# Tuning a minibinder against a type I restriction modification specificity protein

The target is a type I restriction modification DNA specificity domain-containing protein from unclassified Leptolyngbyaceae, possibly just one domain of it.

Target sequence: MIRPIPRRITHPGFTNRLLFTPEGSLLVGGHGTLGEGEVFGRTVFVSSDLASCALTQDMLRIWVQSGYAELAYTYFSTMVGFRLLRSTAVGTKILSLRPDLLRALPFPEISIANHSSINAHVQAAMEARVTAANAEKEAVRTIEEEVLPEWLA

Starting binder: PSAAEVEMAKRGIARLEREVNHLERYERENGLSSIDDGEYEDVMEMIEFFLEDLEEERDIVRRYDPDAARKADDLIRRYRNFRRRLRAR

All structures and binding effects here are computed predictions, not laboratory measurements.

## 1. I35V/E57K

Does I35V/E57K favour or disfavour binding?

Prediction: It favours binding and becomes the running best. Binder loop residue 35 touches target Leu18 as either isoleucine or valine. In binder helix 2, Glu57 only grazes target Ser66, whereas the longer Lys57 hydrogen-bonds to its backbone. That bond may explain the gain, though neither mutation is tested alone.

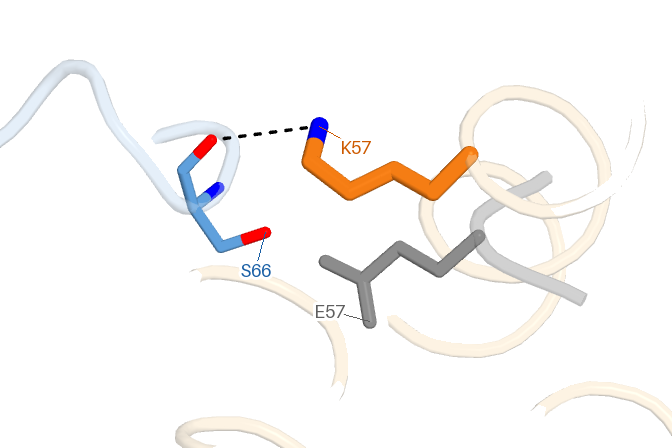
E57K beside target Ser66, with the old side chain gray, the new one orange and target residues blue. Throughout, dashed lines are the polar contacts of just the one model drawn; a bond that most other predictions lack is treated as absent in the text.

## 2. M8I/L16K/K57R

Is a colleague right that M8I/L16K/K57R binds more poorly than the running best?

Prediction: Yes, far more poorly. Beforehand, Met8 in binder helix 1 rests against target Ile112 and His115, while binder Leu16 and Lys57 meet target Ser66. The variant cannot be placed reliably on the target, so no single mutation can be blamed.

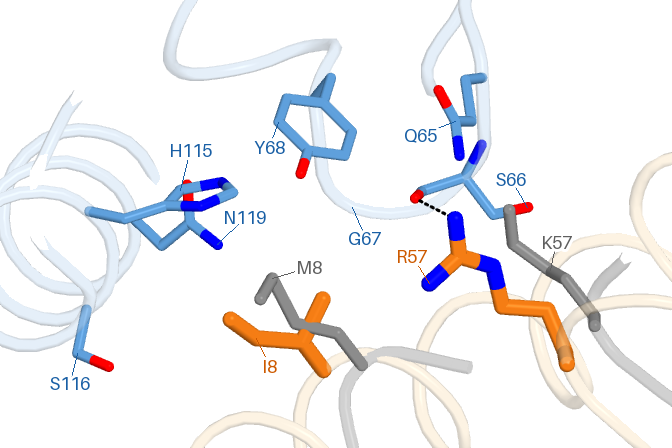
M8I and K57R with target Ser66, Gly67 and His115.

## 3. E19N

Is the design a worse binder after E19N?

Prediction: No, it binds far better and becomes the running best. Glu19 in binder helix 1 gives up a salt bridge with target Arg61. Asn19 instead nestles against target Pro22 and Glu23, hydrogen-bonding to the latter's backbone. The binder shifts, and its Arg15 pairs with target Glu70. A short, neutral amide probably suits the acidic Glu23 better than another carboxylate does.

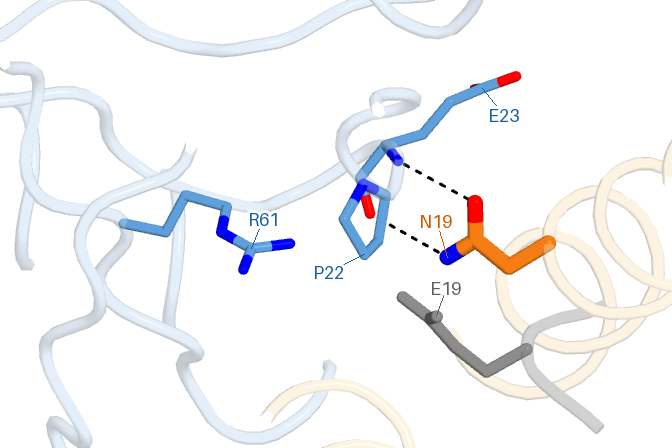
E19N with target Pro22, Glu23 and Arg61.

## 4. R11F/E45L

How does R11F/E45L alter recognition of the target?

Prediction: Recognition probably worsens, so the running best stays. Binder residue 11 in helix 1 still touches target Gln123, and residue 45 in helix 2 still touches target Trp63. The hydrophobic replacements find no new partners, and binder Arg18 and Asp53 lose contacts, but the cause is unclear.

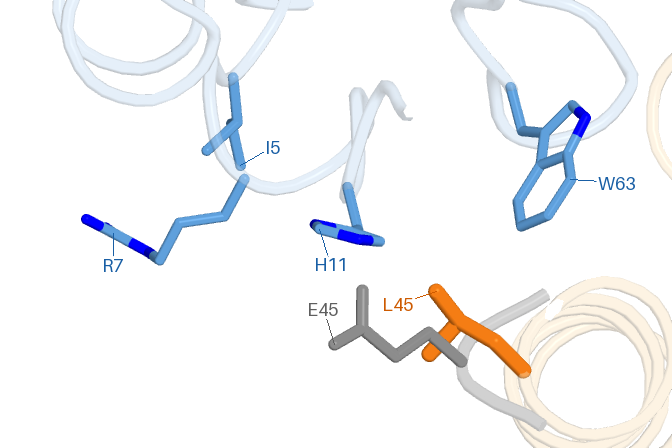
E45L near target Ile5, Arg7 and Trp63.

## 5. R15K/H22E

Does R15K/H22E help or hinder binding?

Prediction: It hinders binding greatly and is dropped. In binder helix 1, Arg15 lies along target Glu23 and Gly24 and forms a salt bridge with target Glu70; Lys15 touches target Ser66 instead. Binder His22 contacts target Phe20, which Glu22 abandons. Positive charge alone may not replace arginine's reach and broad tip, although H22E could share the blame.

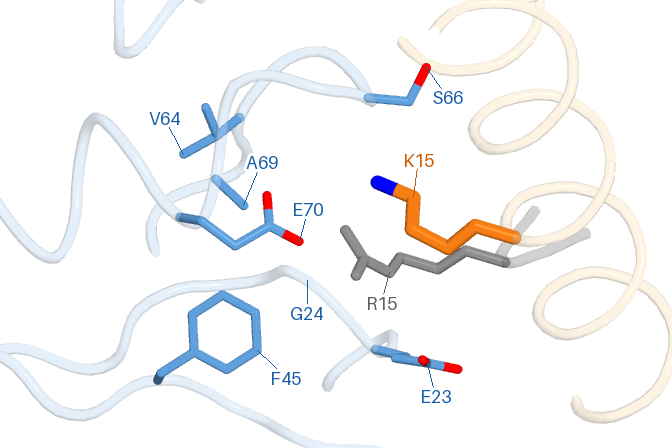
R15K with target Glu23, Gly24, Ser66 and Glu70.

## 6. R18H/D42W

Does R18H/D42W weaken binding, as a colleague suspects?

Prediction: Yes, greatly, and it is set aside. Two salt bridges vanish: Arg18 in binder helix 1 with target Glu23, and Asp42 in binder helix 2 with target Arg61. The shorter His18 hardly reaches the target. Trp42 touches target Thr10 and Arg61 and bonds to the target's Phe20 backbone, apparently too little compensation for the lost charge pairs.

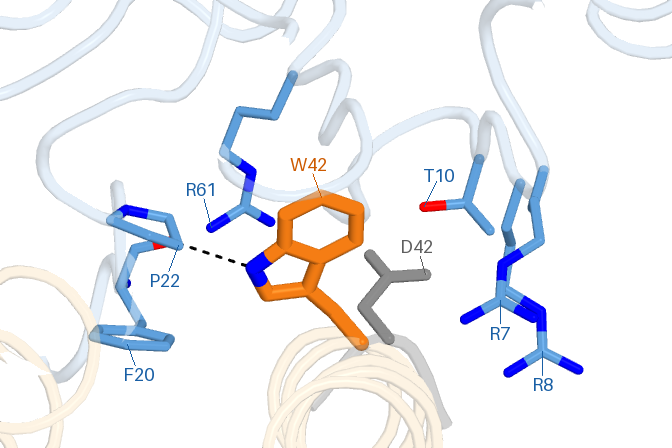
D42W with target Thr10, Phe20 and Arg61.

## 7. F49W/F50Y

Is the binder worse after F49W/F50Y?

Prediction: Yes, it binds far worse, and neither mutation is kept. Phe49 in binder helix 2 covers target Trp63, Val64 and Gln65; Trp49 loses Trp63, perhaps because its larger ring fits poorly. Binder residue 50 meets target Pro22 with or without the added hydroxyl.

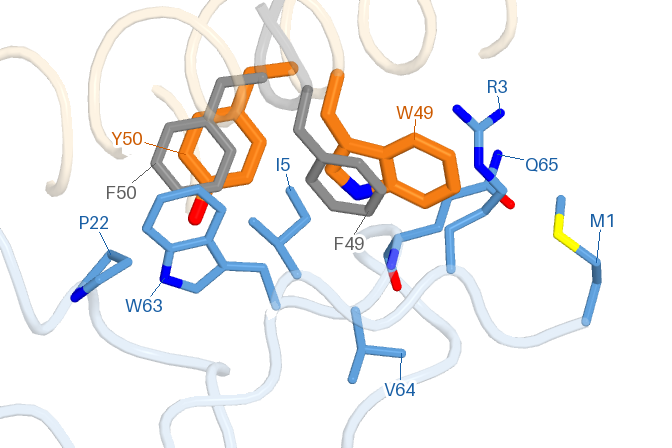
F49W and F50Y with target Pro22, Trp63, Val64 and Gln65.

## 8. F49M

What does F49M do to recognition of the target?

Prediction: Recognition worsens, so Phe49 stays. The binder's flexible Met49 retains target Trp63 and reaches target Arg8, but leaves Val64 and Gln65. In this setting, the flat ring seems to cover that target stretch better.

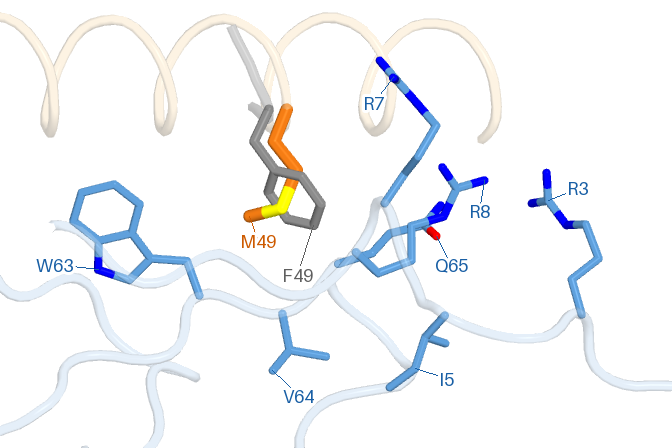
F49M with target Arg8, Trp63, Val64 and Gln65.

## 9. E45D/E52A/D53T

Does E45D/E52A/D53T favour or disfavour binding?

Prediction: It strongly disfavours binding and is discarded. All three sit in binder helix 2. Shortening Glu45 nearly removes its contact with target Trp63, while residue 52 has no consistent partner either way. Asp53 hydrogen-bonds to both the backbone and side chain of target Ser66; Thr53 merely touches it. Binder Glu56 and Lys57 also lose their bonds, so disruption of this polar network is a likely cause.

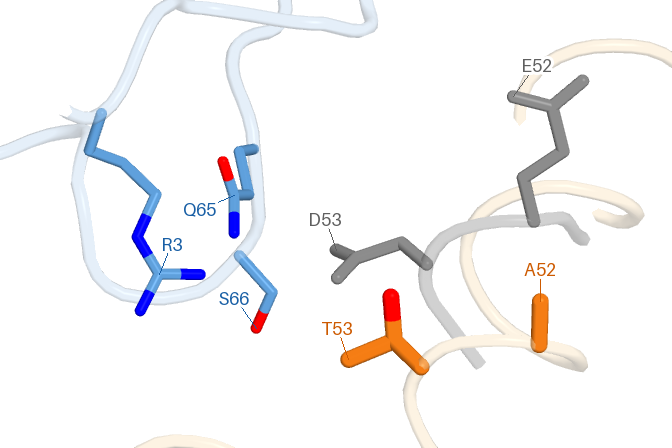
D53T and E52A with target Arg3, Gln65 and Ser66.

## 10. G12D/F49M/F50Y

A colleague expects G12D/F49M/F50Y to bind more poorly than the running best; is that so?

Prediction: No, it binds more strongly and becomes the running best. Gly12 in binder helix 1 scarcely meets target Ser66, whereas Asp12 rests against it and hydrogen-bonds to the target's Gly67 backbone. Binder Met49 now spans target Ile5, Trp63, Val64 and Gln65, and binder Tyr50 stays on target Pro22. The backbone of binder Asp42 also bonds to target Trp63. Since F49M alone loses, its companions seem to make the difference, but their contributions cannot be separated.

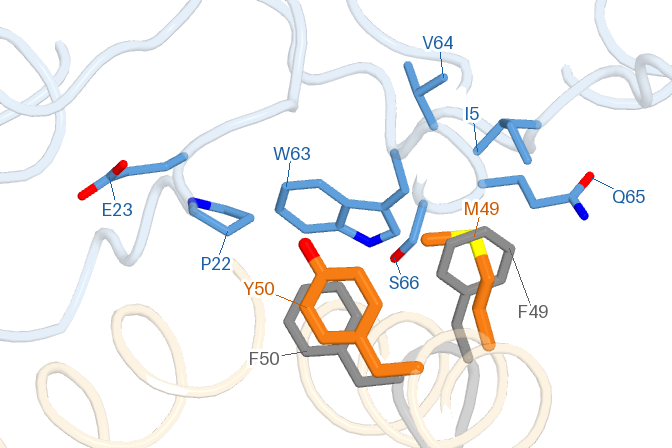
F49M and F50Y with target Ile5, Pro22, Trp63, Val64 and Gln65.

## 11. M46N

Does M46N make this a worse binder than the running best?

Prediction: Yes, it binds far worse, so Met46 stays. This binder helix 2 residue lies against target Phe20, Pro22 and Trp63. Asn46 loses Pro22, and binder Asp42 loses its backbone bond to target Trp63. A short polar amide is probably a poor match for these hydrophobic rings.

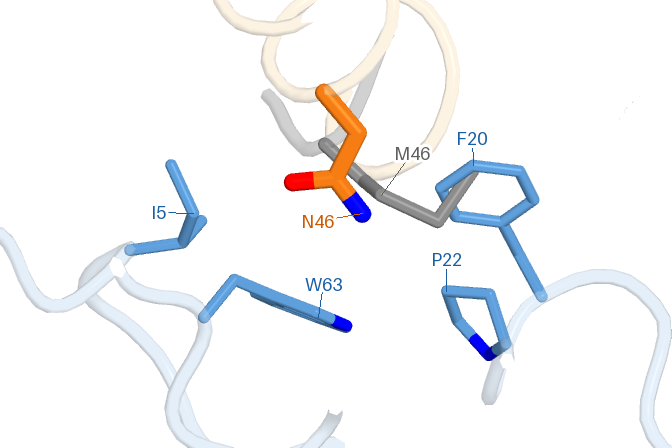
M46N with target Phe20, Pro22 and Trp63.

## 12. E56R

How does E56R change the way the binder recognises the target?

Prediction: Recognition worsens, and the mutation is dropped. Glu56 in binder helix 2 forms a salt bridge with target Arg3 and a hydrogen bond with target Gln65. Arg56 makes neither, plausibly because it brings positive charge toward another arginine.

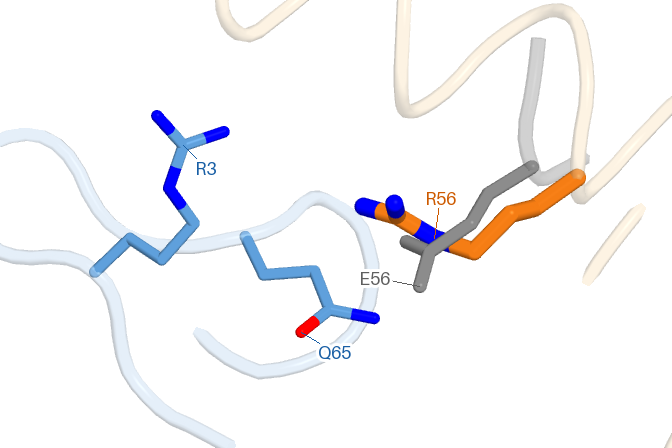
E56R with target Arg3 and Gln65.

## 13. M46F

Does M46F help or hinder binding?

Prediction: It hinders binding greatly and is not kept. Binder Phe46 retains target Pro22 and Trp63 but loses Phe20, and the backbone bond from binder Asp42 disappears again. Together with M46N, this suggests that the site needs methionine's flexible shape as well as its hydrophobicity.

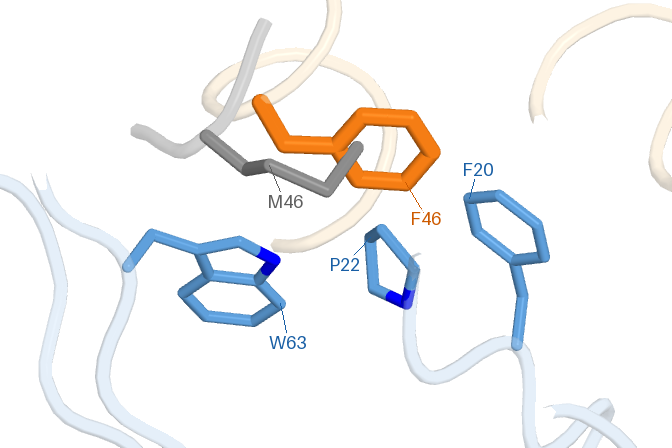
M46F with target Phe20, Pro22 and Trp63.

## 14. L23P/V35I/D36S

Is a colleague right to think that L23P/V35I/D36S binds more poorly?

Prediction: Yes, binding weakens, and the running best stands. Leu23 in binder helix 1 touches target Phe20; proline loses that contact and may distort the helix. In the binder loop, Ile35 restores fuller contact with target Leu18, but Ser36 gives up the contact Asp36 makes with target Phe14. The losses appear to outweigh the gain.

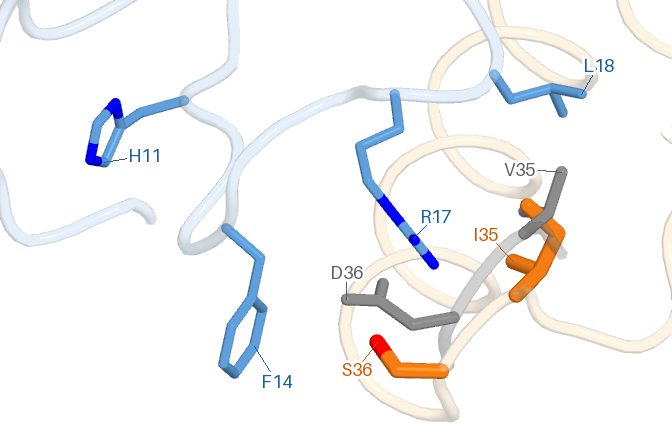
V35I and D36S with target Phe14, Arg17 and Leu18.

## 15. R15E/D53E

Is the design a worse binder after R15E/D53E?

Prediction: Yes, it binds far worse and is set aside. Binder Glu15 leaves target Glu23, Gly24 and Glu70 for Ser66 and the Gly67 backbone. The binder shifts, and its Arg18 loses the salt bridge with target Glu23. Binder Glu53 preserves the hydrogen bonds to target Ser66, making the charge reversal at 15 the likelier, though unproven, cause.

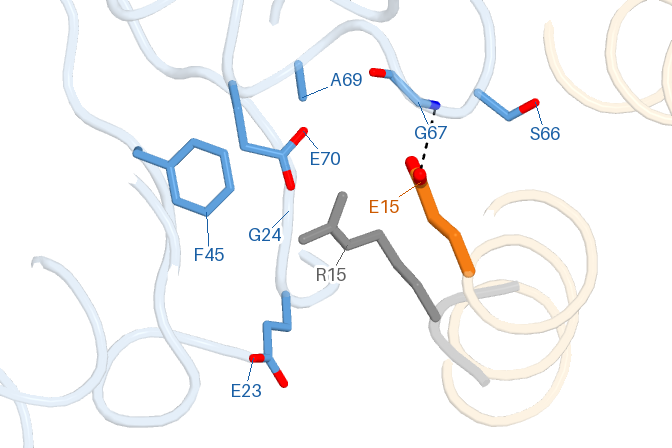
R15E with target Glu23, Ser66, Gly67 and Glu70.

## 16. E56K

How does E56K alter recognition of the target?

Prediction: Recognition worsens, so Glu56 stays. Binder Lys56 finds no lasting partner, forfeiting the links to target Arg3 and Gln65. Arginine and lysine both lose here, which points to a preference for negative charge.

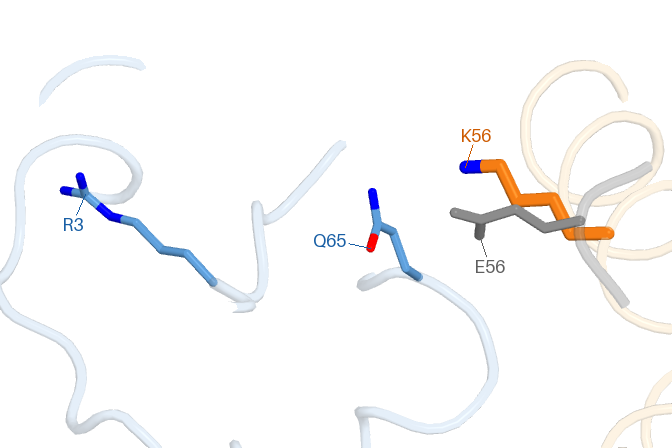
E56K with target Arg3 and Gln65.

## The final design

The overall best is variant 10, carrying G12D/E19N/I35V/F49M/F50Y/E57K. It is predicted to bind far better than the starting design, with a confidently modelled interface.

Final binder: PSAAEVEMAKRDIARLERNVNHLERYERENGLSSVDDGEYEDVMEMIEMYLEDLEEKRDIVRRYDPDAARKADDLIRRYRNFRRRLRAR

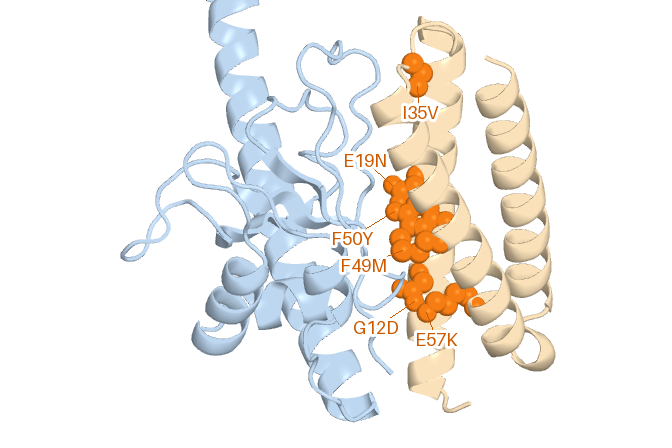
The final complex, with the target pale blue, the binder pale orange and side chains that differ from the start as orange spheres.

## What this target wants from a binder

The predictions favour a hydrophobic centre on binder helix 2: flexible Met46 against target Phe20, Pro22 and Trp63, an aromatic residue at 50 on target Pro22, and a side chain at 49 spanning target Trp63 to Gln65. Phenylalanine serves at 49, while methionine succeeds only alongside G12D/F50Y.

Around this centre, they favour complementary charges. Binder Arg15 and Arg18 pair with target Glu70 and Glu23, binder Asp42 with target Arg8 and Arg61, and binder Glu56 with target Arg3. Hydrogen bonds to exposed target backbone add to these: neutral binder Asn19 to Glu23, Asp12 to Gly67, and Asp53 and Lys57 to Ser66.

The clearest things to avoid, by these predictions, are asparagine or phenylalanine at binder position 46, positive charge at 56 and a return to glutamate at 19. Replacing binder Arg15, Arg18, Asp42 or Asp53, or introducing Trp49 or Pro23, also looks risky, although those mutations appear only in combinations.